The binder, an antibody Fv, covered a patch of helices and adjoining loops on a DUF1858 domain-containing protein from the Parcubacteria group. This surface combined acidic side chains with a tyrosine, leucines and accessible stretches of backbone. All structures and outcomes described here were computed from a structural model and, although plausible, have not been verified by measurement.

Target sequence: MKITKDTILGELLEQYPKAEEVLREYLGDAPCLTCPGKMYDTIGNGALIHGLPEAEVDAMVADIQKMIEQKKLEK

Starting design: VH: QVQLKESGPGLVAPSQSLSITCTVSGFSLTDKIVNWVRQPPGKGLEWLGMIFLNGNTAYNSALKSRLSISKDNSKSQVFLKMNSLHTDDTARYYCARRENRALGYWGQGTTLTVSS VL: DIQMTQSPASLSASVGETVTITCRASGNVLYNLAWYQQKQGKSPQLLVYYAIMLEDGVPSRFSGSGSGTQYSLKINSLQPEDFGSYYCQHYAGDSKTFGGGTKLEIK

Binder residues carry the prefix H: (heavy chain) or L: (light chain) and are numbered sequentially along each chain; residues without a prefix belong to the target. Each mutant was compared with its parent, the best design up to that point.

## H:D31Y

Carrying H:D31Y, the binder formed a predicted interaction about as strong as that of the parent. The aspartate, in CDR-H1, had only grazed E25, and the tyrosine did the same. Neither removing a negative charge nor adding a ring seemed to matter at this peripheral position, and the swap was not kept.

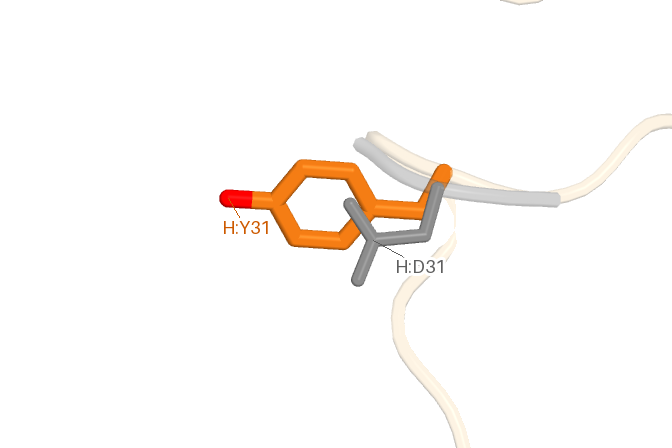
H:D31Y, with the old side chain gray and the new one orange; target residues, blue in close-ups, were too distant to be drawn here. These views use one predicted model apiece and draw its polar contacts as dashes; a bond that most other predictions lack is treated as absent in the text.

## H:F52W, H:R98Q and L:Y50L

In the mutant combining H:F52W, H:R98Q and L:Y50L, the modelled hold on the target was far weaker. In the parent, H:F52 of CDR-H2 lay against Y26, E56 and A59, while H:R98 of CDR-H3 hydrogen-bonded to the Y26 backbone and formed a salt bridge with E56. L:Y50, in CDR-L2, had no consistent contact. The mutant could not be placed reliably on the target. Glutamine cannot form the salt bridge and tryptophan needs more room, but the loss could not be assigned to any one swap. All were discarded.

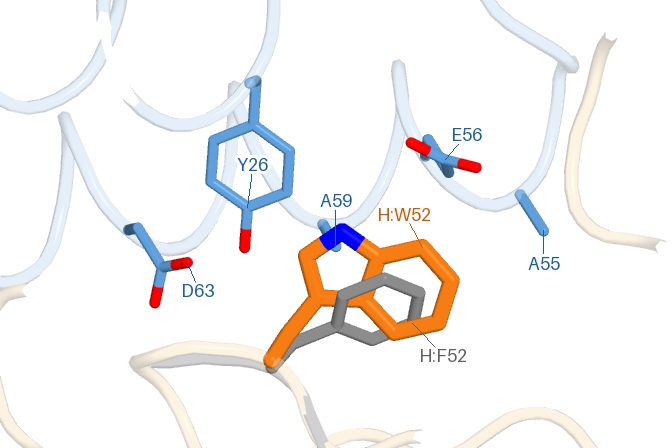
H:F52W, with the mutant superposed on the parent's pose, beside Y26, A55, E56, A59 and D63.

## H:R101I

H:R101I was predicted to leave the binder attached much less tightly, and was rejected. This CDR-H3 arginine had rested against Y26, L27 and L52 and hydrogen-bonded to the backbone of target residues H50 and G51. With isoleucine, no dependable binding geometry emerged. A short, branched hydrocarbon offers nonpolar surface, but it presumably could not replace the reach and hydrogen-bond donors of arginine.

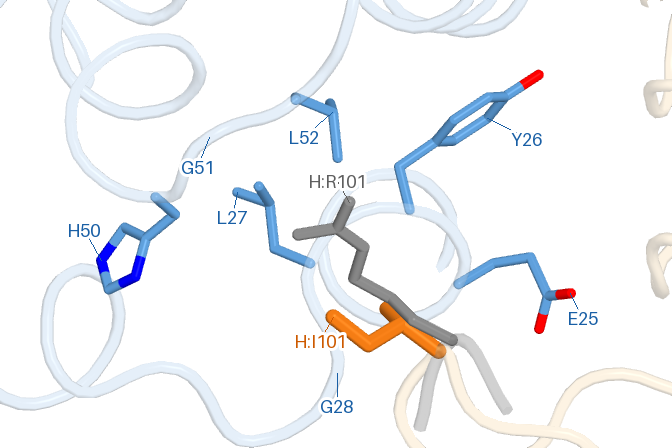
H:R101I among target residues E25, Y26, L27, G28, H50, G51 and L52.

## H:L53E

The binder with H:L53E fell far short of the parent in computed binding. The CDR-H2 leucine had nestled against E25, Y26 and D63, whereas the mutant's position on the target was uncertain. Glutamate would bring a negative charge between acidic neighbours while removing nonpolar packing, a likely reason for the loss. Leucine was retained.

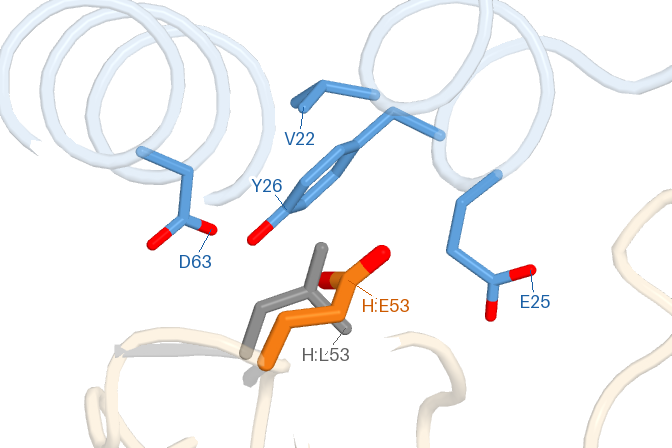
H:L53E, overlaid on the parent's pose, with V22, E25, Y26 and D63.

## H:F52L, H:R101T and L:Y91F

According to the prediction, the mutant with H:F52L, H:R101T and L:Y91F bound far worse than the parent. It gave up the aromatic ring beside Y26, the arginine that reached the backbone of the target's H50 and G51, and the hydroxyl of a CDR-L3 tyrosine that brushed G51 and P53. No trustworthy complex was obtained. The result with H:R101I suggested that losing the arginine might have sufficed, although the swaps were not separated. None was carried forward.

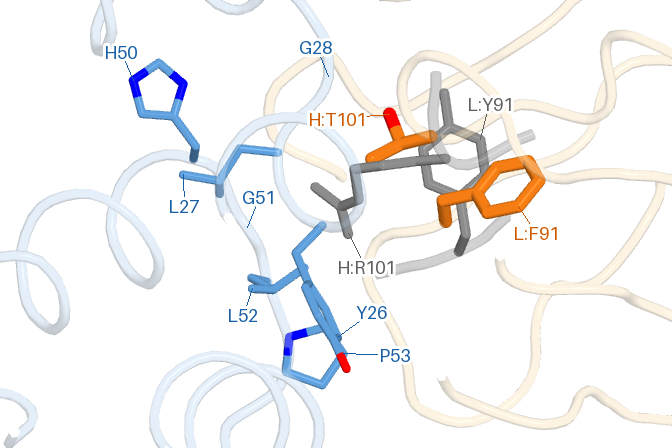
H:R101T and L:Y91F near target residues Y26, L27, G28, H50, G51, L52 and P53.

## H:K32Y

H:K32Y was flagged for a possible loss of predicted affinity. The CDR-H1 lysine had formed a salt bridge with E25, which the tyrosine merely skimmed. The decline, plain but smaller than that for H:L53E, probably reflected giving up a polar interaction with nothing to replace it. The parent was kept.

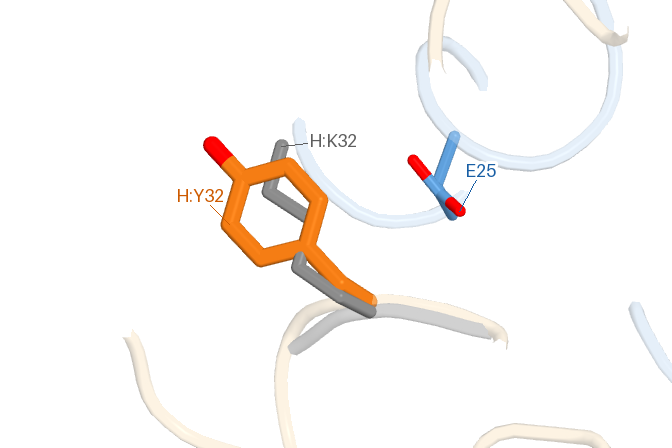
H:K32Y next to E25.

## H:R98W

Carrying H:R98W, the binder was expected to interact far more weakly than the parent. The arginine had linked the Y26 backbone to the carboxylate of E56, and the mutant had no well-defined docking arrangement. Tryptophan is rigid and uncharged, so its bulk apparently could not stand in for that link. The swap was dropped.

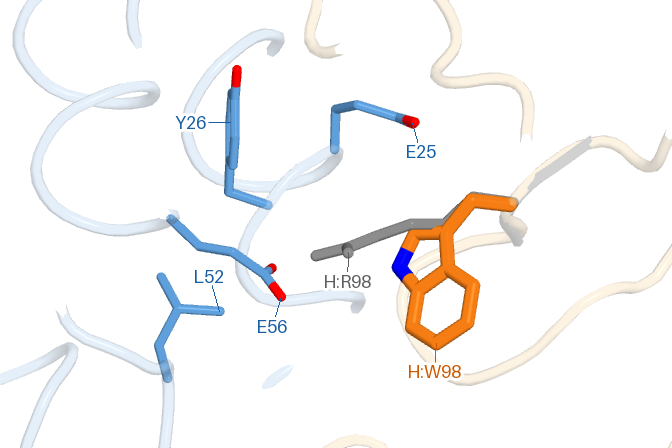
H:R98W, superposed on the parent's pose, with E25, Y26, L52 and E56.

## H:R101Q

In the H:R101Q mutant, the computed hold on the target was much weaker, and the parent stood. Glutamine, unlike isoleucine, can donate hydrogen bonds, yet the model again failed to settle on a complex. Polarity alone therefore seemed insufficient. Lying along Y26, L27 and L52 while reaching the target backbone may require arginine's length, its charged guanidinium group, or both.

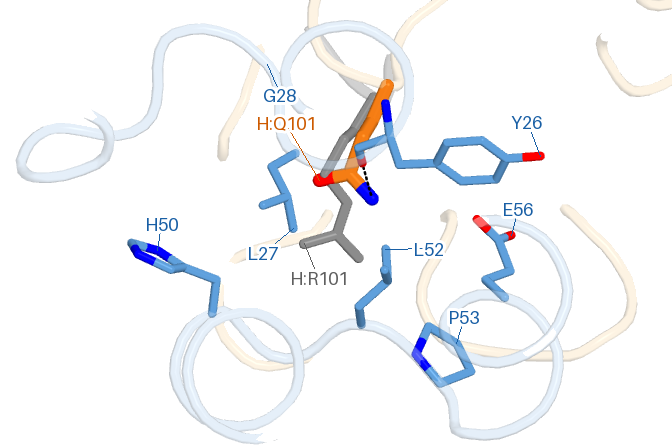
H:R101Q with target residues Y26, L27, G28, H50, L52, P53 and E56.

## H:R98L

H:R98L probably left the binder far less tightly bound, as modelled, and was not adopted. Leucine's side chain can neither pair with E56 nor hydrogen-bond to the Y26 backbone, and the mutant's contacts could not be established. Since both a smaller and a bulkier replacement fared poorly, the position appeared to depend on charge and hydrogen bonding more than on filling space.

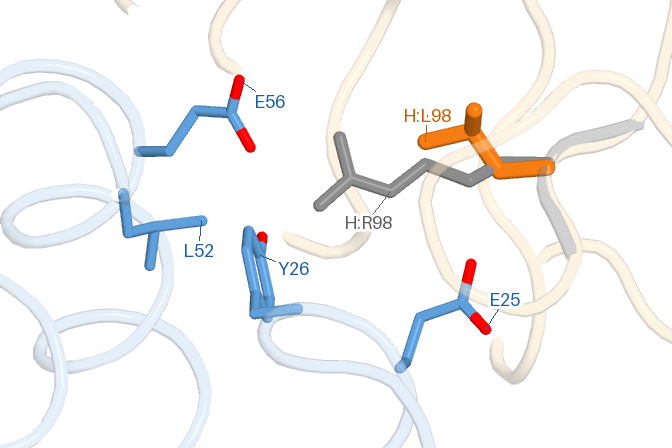
H:R98L, placed on the parent's pose, with E25, Y26, L52 and E56.

## L:G93P

The binder with L:G93P was predicted to underperform the parent by a wide margin. The CDR-L3 glycine had made only glancing contact with P53, yet the mutant lacked a reliable binding mode. So slight a contact did not explain the result. Proline restricts the backbone and may have distorted the loop or crowded the target. Glycine stayed.

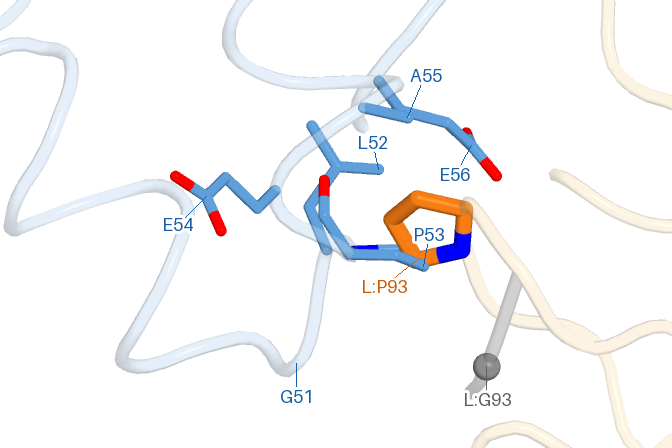
L:G93P, overlaid on the parent's pose, beside the target stretch from G51 to E56.

## H:F52E

According to the prediction, the H:F52E mutant bound far worse than the parent, and it was set aside. The phenyl ring had covered Y26, E56 and A59, and without it the binder could not be positioned with confidence. Much as with H:L53E, the likely cause was lost packing together with repulsion, here from E56.

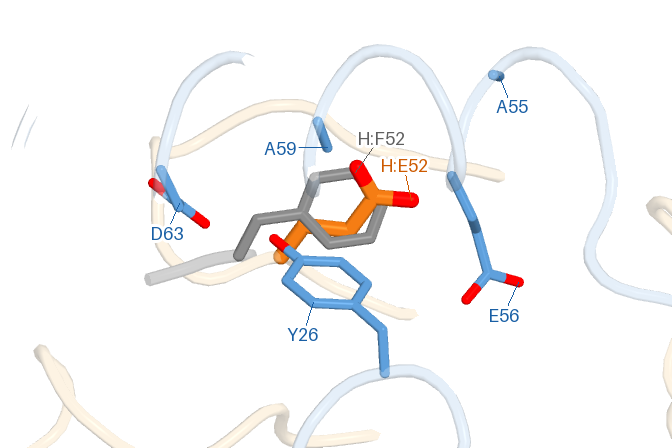
H:F52E with Y26, A55, E56, A59 and D63.

## H:K32H, H:N54S and L:V29I

The combination of H:K32H, H:N54S and L:V29I was flagged for a possible gain in predicted affinity, and became the new parent. Histidine replaced the lysine's salt bridge to E25 with a hydrogen bond and close packing. In CDR-H2, serine kept the backbone hydrogen bond to D63 but lost the asparagine's packing there. The CDR-L1 position had no lasting contact as either valine or isoleucine.

Elsewhere, H:M50 came to rest against E56, and H:R98 against Y26, suggesting a closer overall fit. No single swap could be credited, but a salt bridge to E25 was evidently dispensable in this setting.

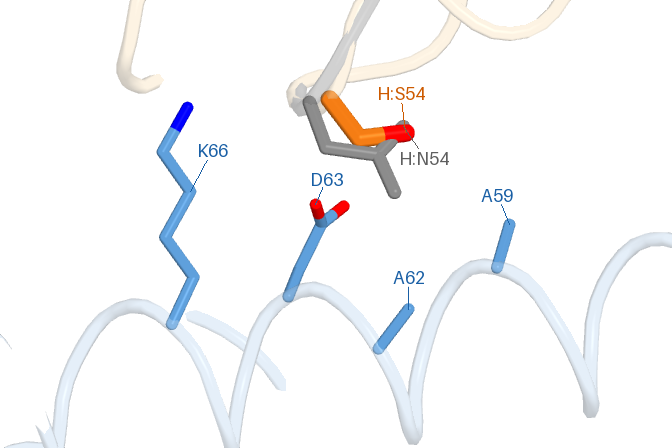
H:N54S with A59, A62, D63 and K66.

## L:A92G

Carrying L:A92G, the binder formed a stronger predicted interaction than its parent, and the swap was kept. Alanine and glycine alike lay at the fringe of G51 and P53, so the contacts did not account for the gain. Removing the methyl group may have let CDR-L3 adopt a more favourable backbone conformation.

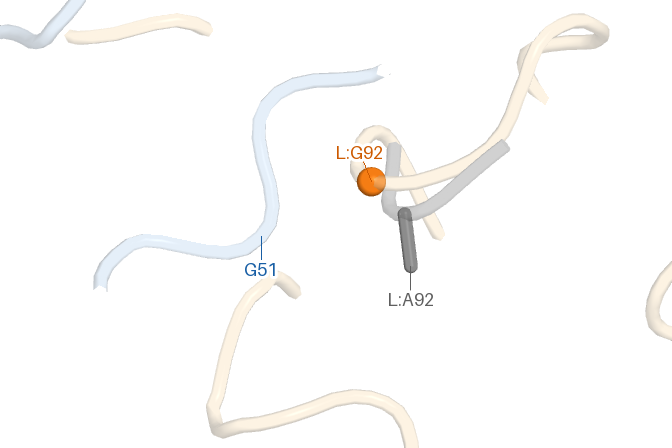
L:A92G beside G51.

## L:M53R

In the L:M53R mutant, the modelled hold on the target was stronger, and this design became the parent. The CDR-L2 methionine had made no persistent contact, whereas arginine reached A30 and lay against it, extending the interface along a target loop. A positive charge may also have suited the neighbouring D29, although no salt bridge was seen.

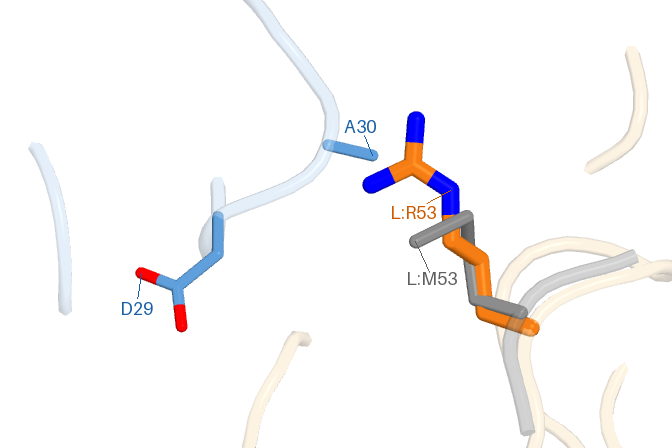
L:M53R with D29 and A30.

## L:S95T

L:S95T was predicted to leave the binder bound about as tightly as before. Neither serine nor threonine at this CDR-L3 position engaged the target consistently, so the added methyl group probably had little to act on. The swap was not retained.

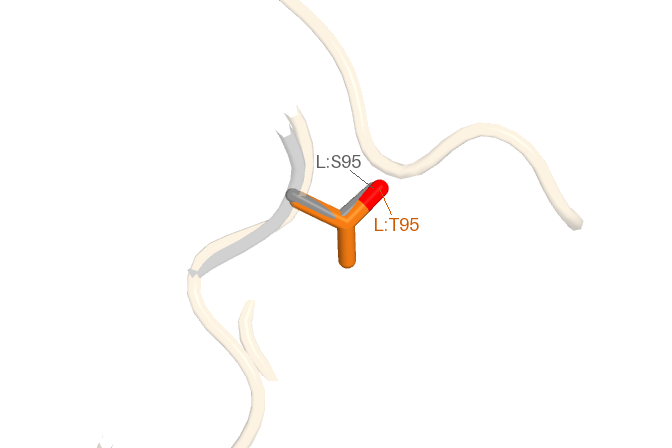
L:S95T, with no target residue near enough to be drawn.

## The resulting design

The best design carried H:K32H, H:N54S, L:V29I, L:A92G and L:M53R. It was predicted to bind far better than the starting design, and its interface was modelled with confidence.

Final design: VH: QVQLKESGPGLVAPSQSLSITCTVSGFSLTDHIVNWVRQPPGKGLEWLGMIFLSGNTAYNSALKSRLSISKDNSKSQVFLKMNSLHTDDTARYYCARRENRALGYWGQGTTLTVSS VL: DIQMTQSPASLSASVGETVTITCRASGNILYNLAWYQQKQGKSPQLLVYYAIRLEDGVPSRFSGSGSGTQYSLKINSLQPEDFGSYYCQHYGGDSKTFGGGTKLEIK

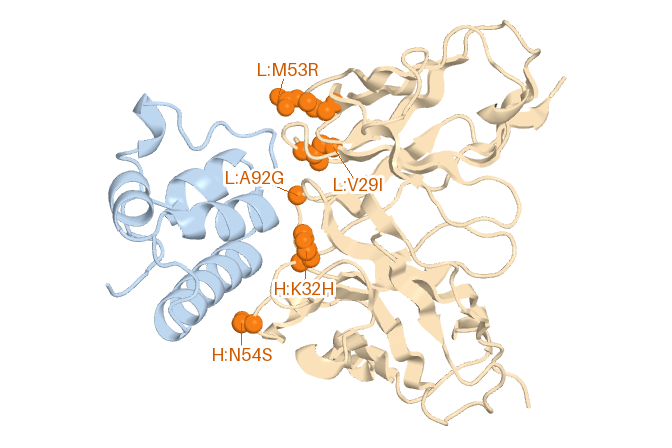
The whole final complex, with the target pale blue, the binder pale orange and the side chains that differ from the start as orange spheres.

The predictions favoured a binder anchored by long, positively charged hydrogen-bond donors in CDR-H3. H:R98 joined E56 to the backbone of E25 and Y26, while H:R101 lay across Y26, L27 and L52 to reach the backbone of the target's H50 and G51. In CDR-H2, they favoured an aromatic ring at H:F52 and a nonpolar side chain at H:L53, although glutamate was the only replacement tested alone at either position.

Around this core, the preferred design supplied polar partners: H:H32 for E25, H:S54 for D63 and L:K96 for E56. H:I33, H:N100 and L:N32 added hydrogen bonds involving backbone atoms, but, like L:K96, were never varied. The gains traceable to single swaps lay at the light-chain edge, with a minimal residue at L:G92 and a long, basic one at L:R53. The predictions weighed against replacing either anchoring arginine, introducing acidic side chains at H:F52 or H:L53, offering E25 a tyrosine in place of a charged or hydrogen-bonded partner, and putting proline at L:G93.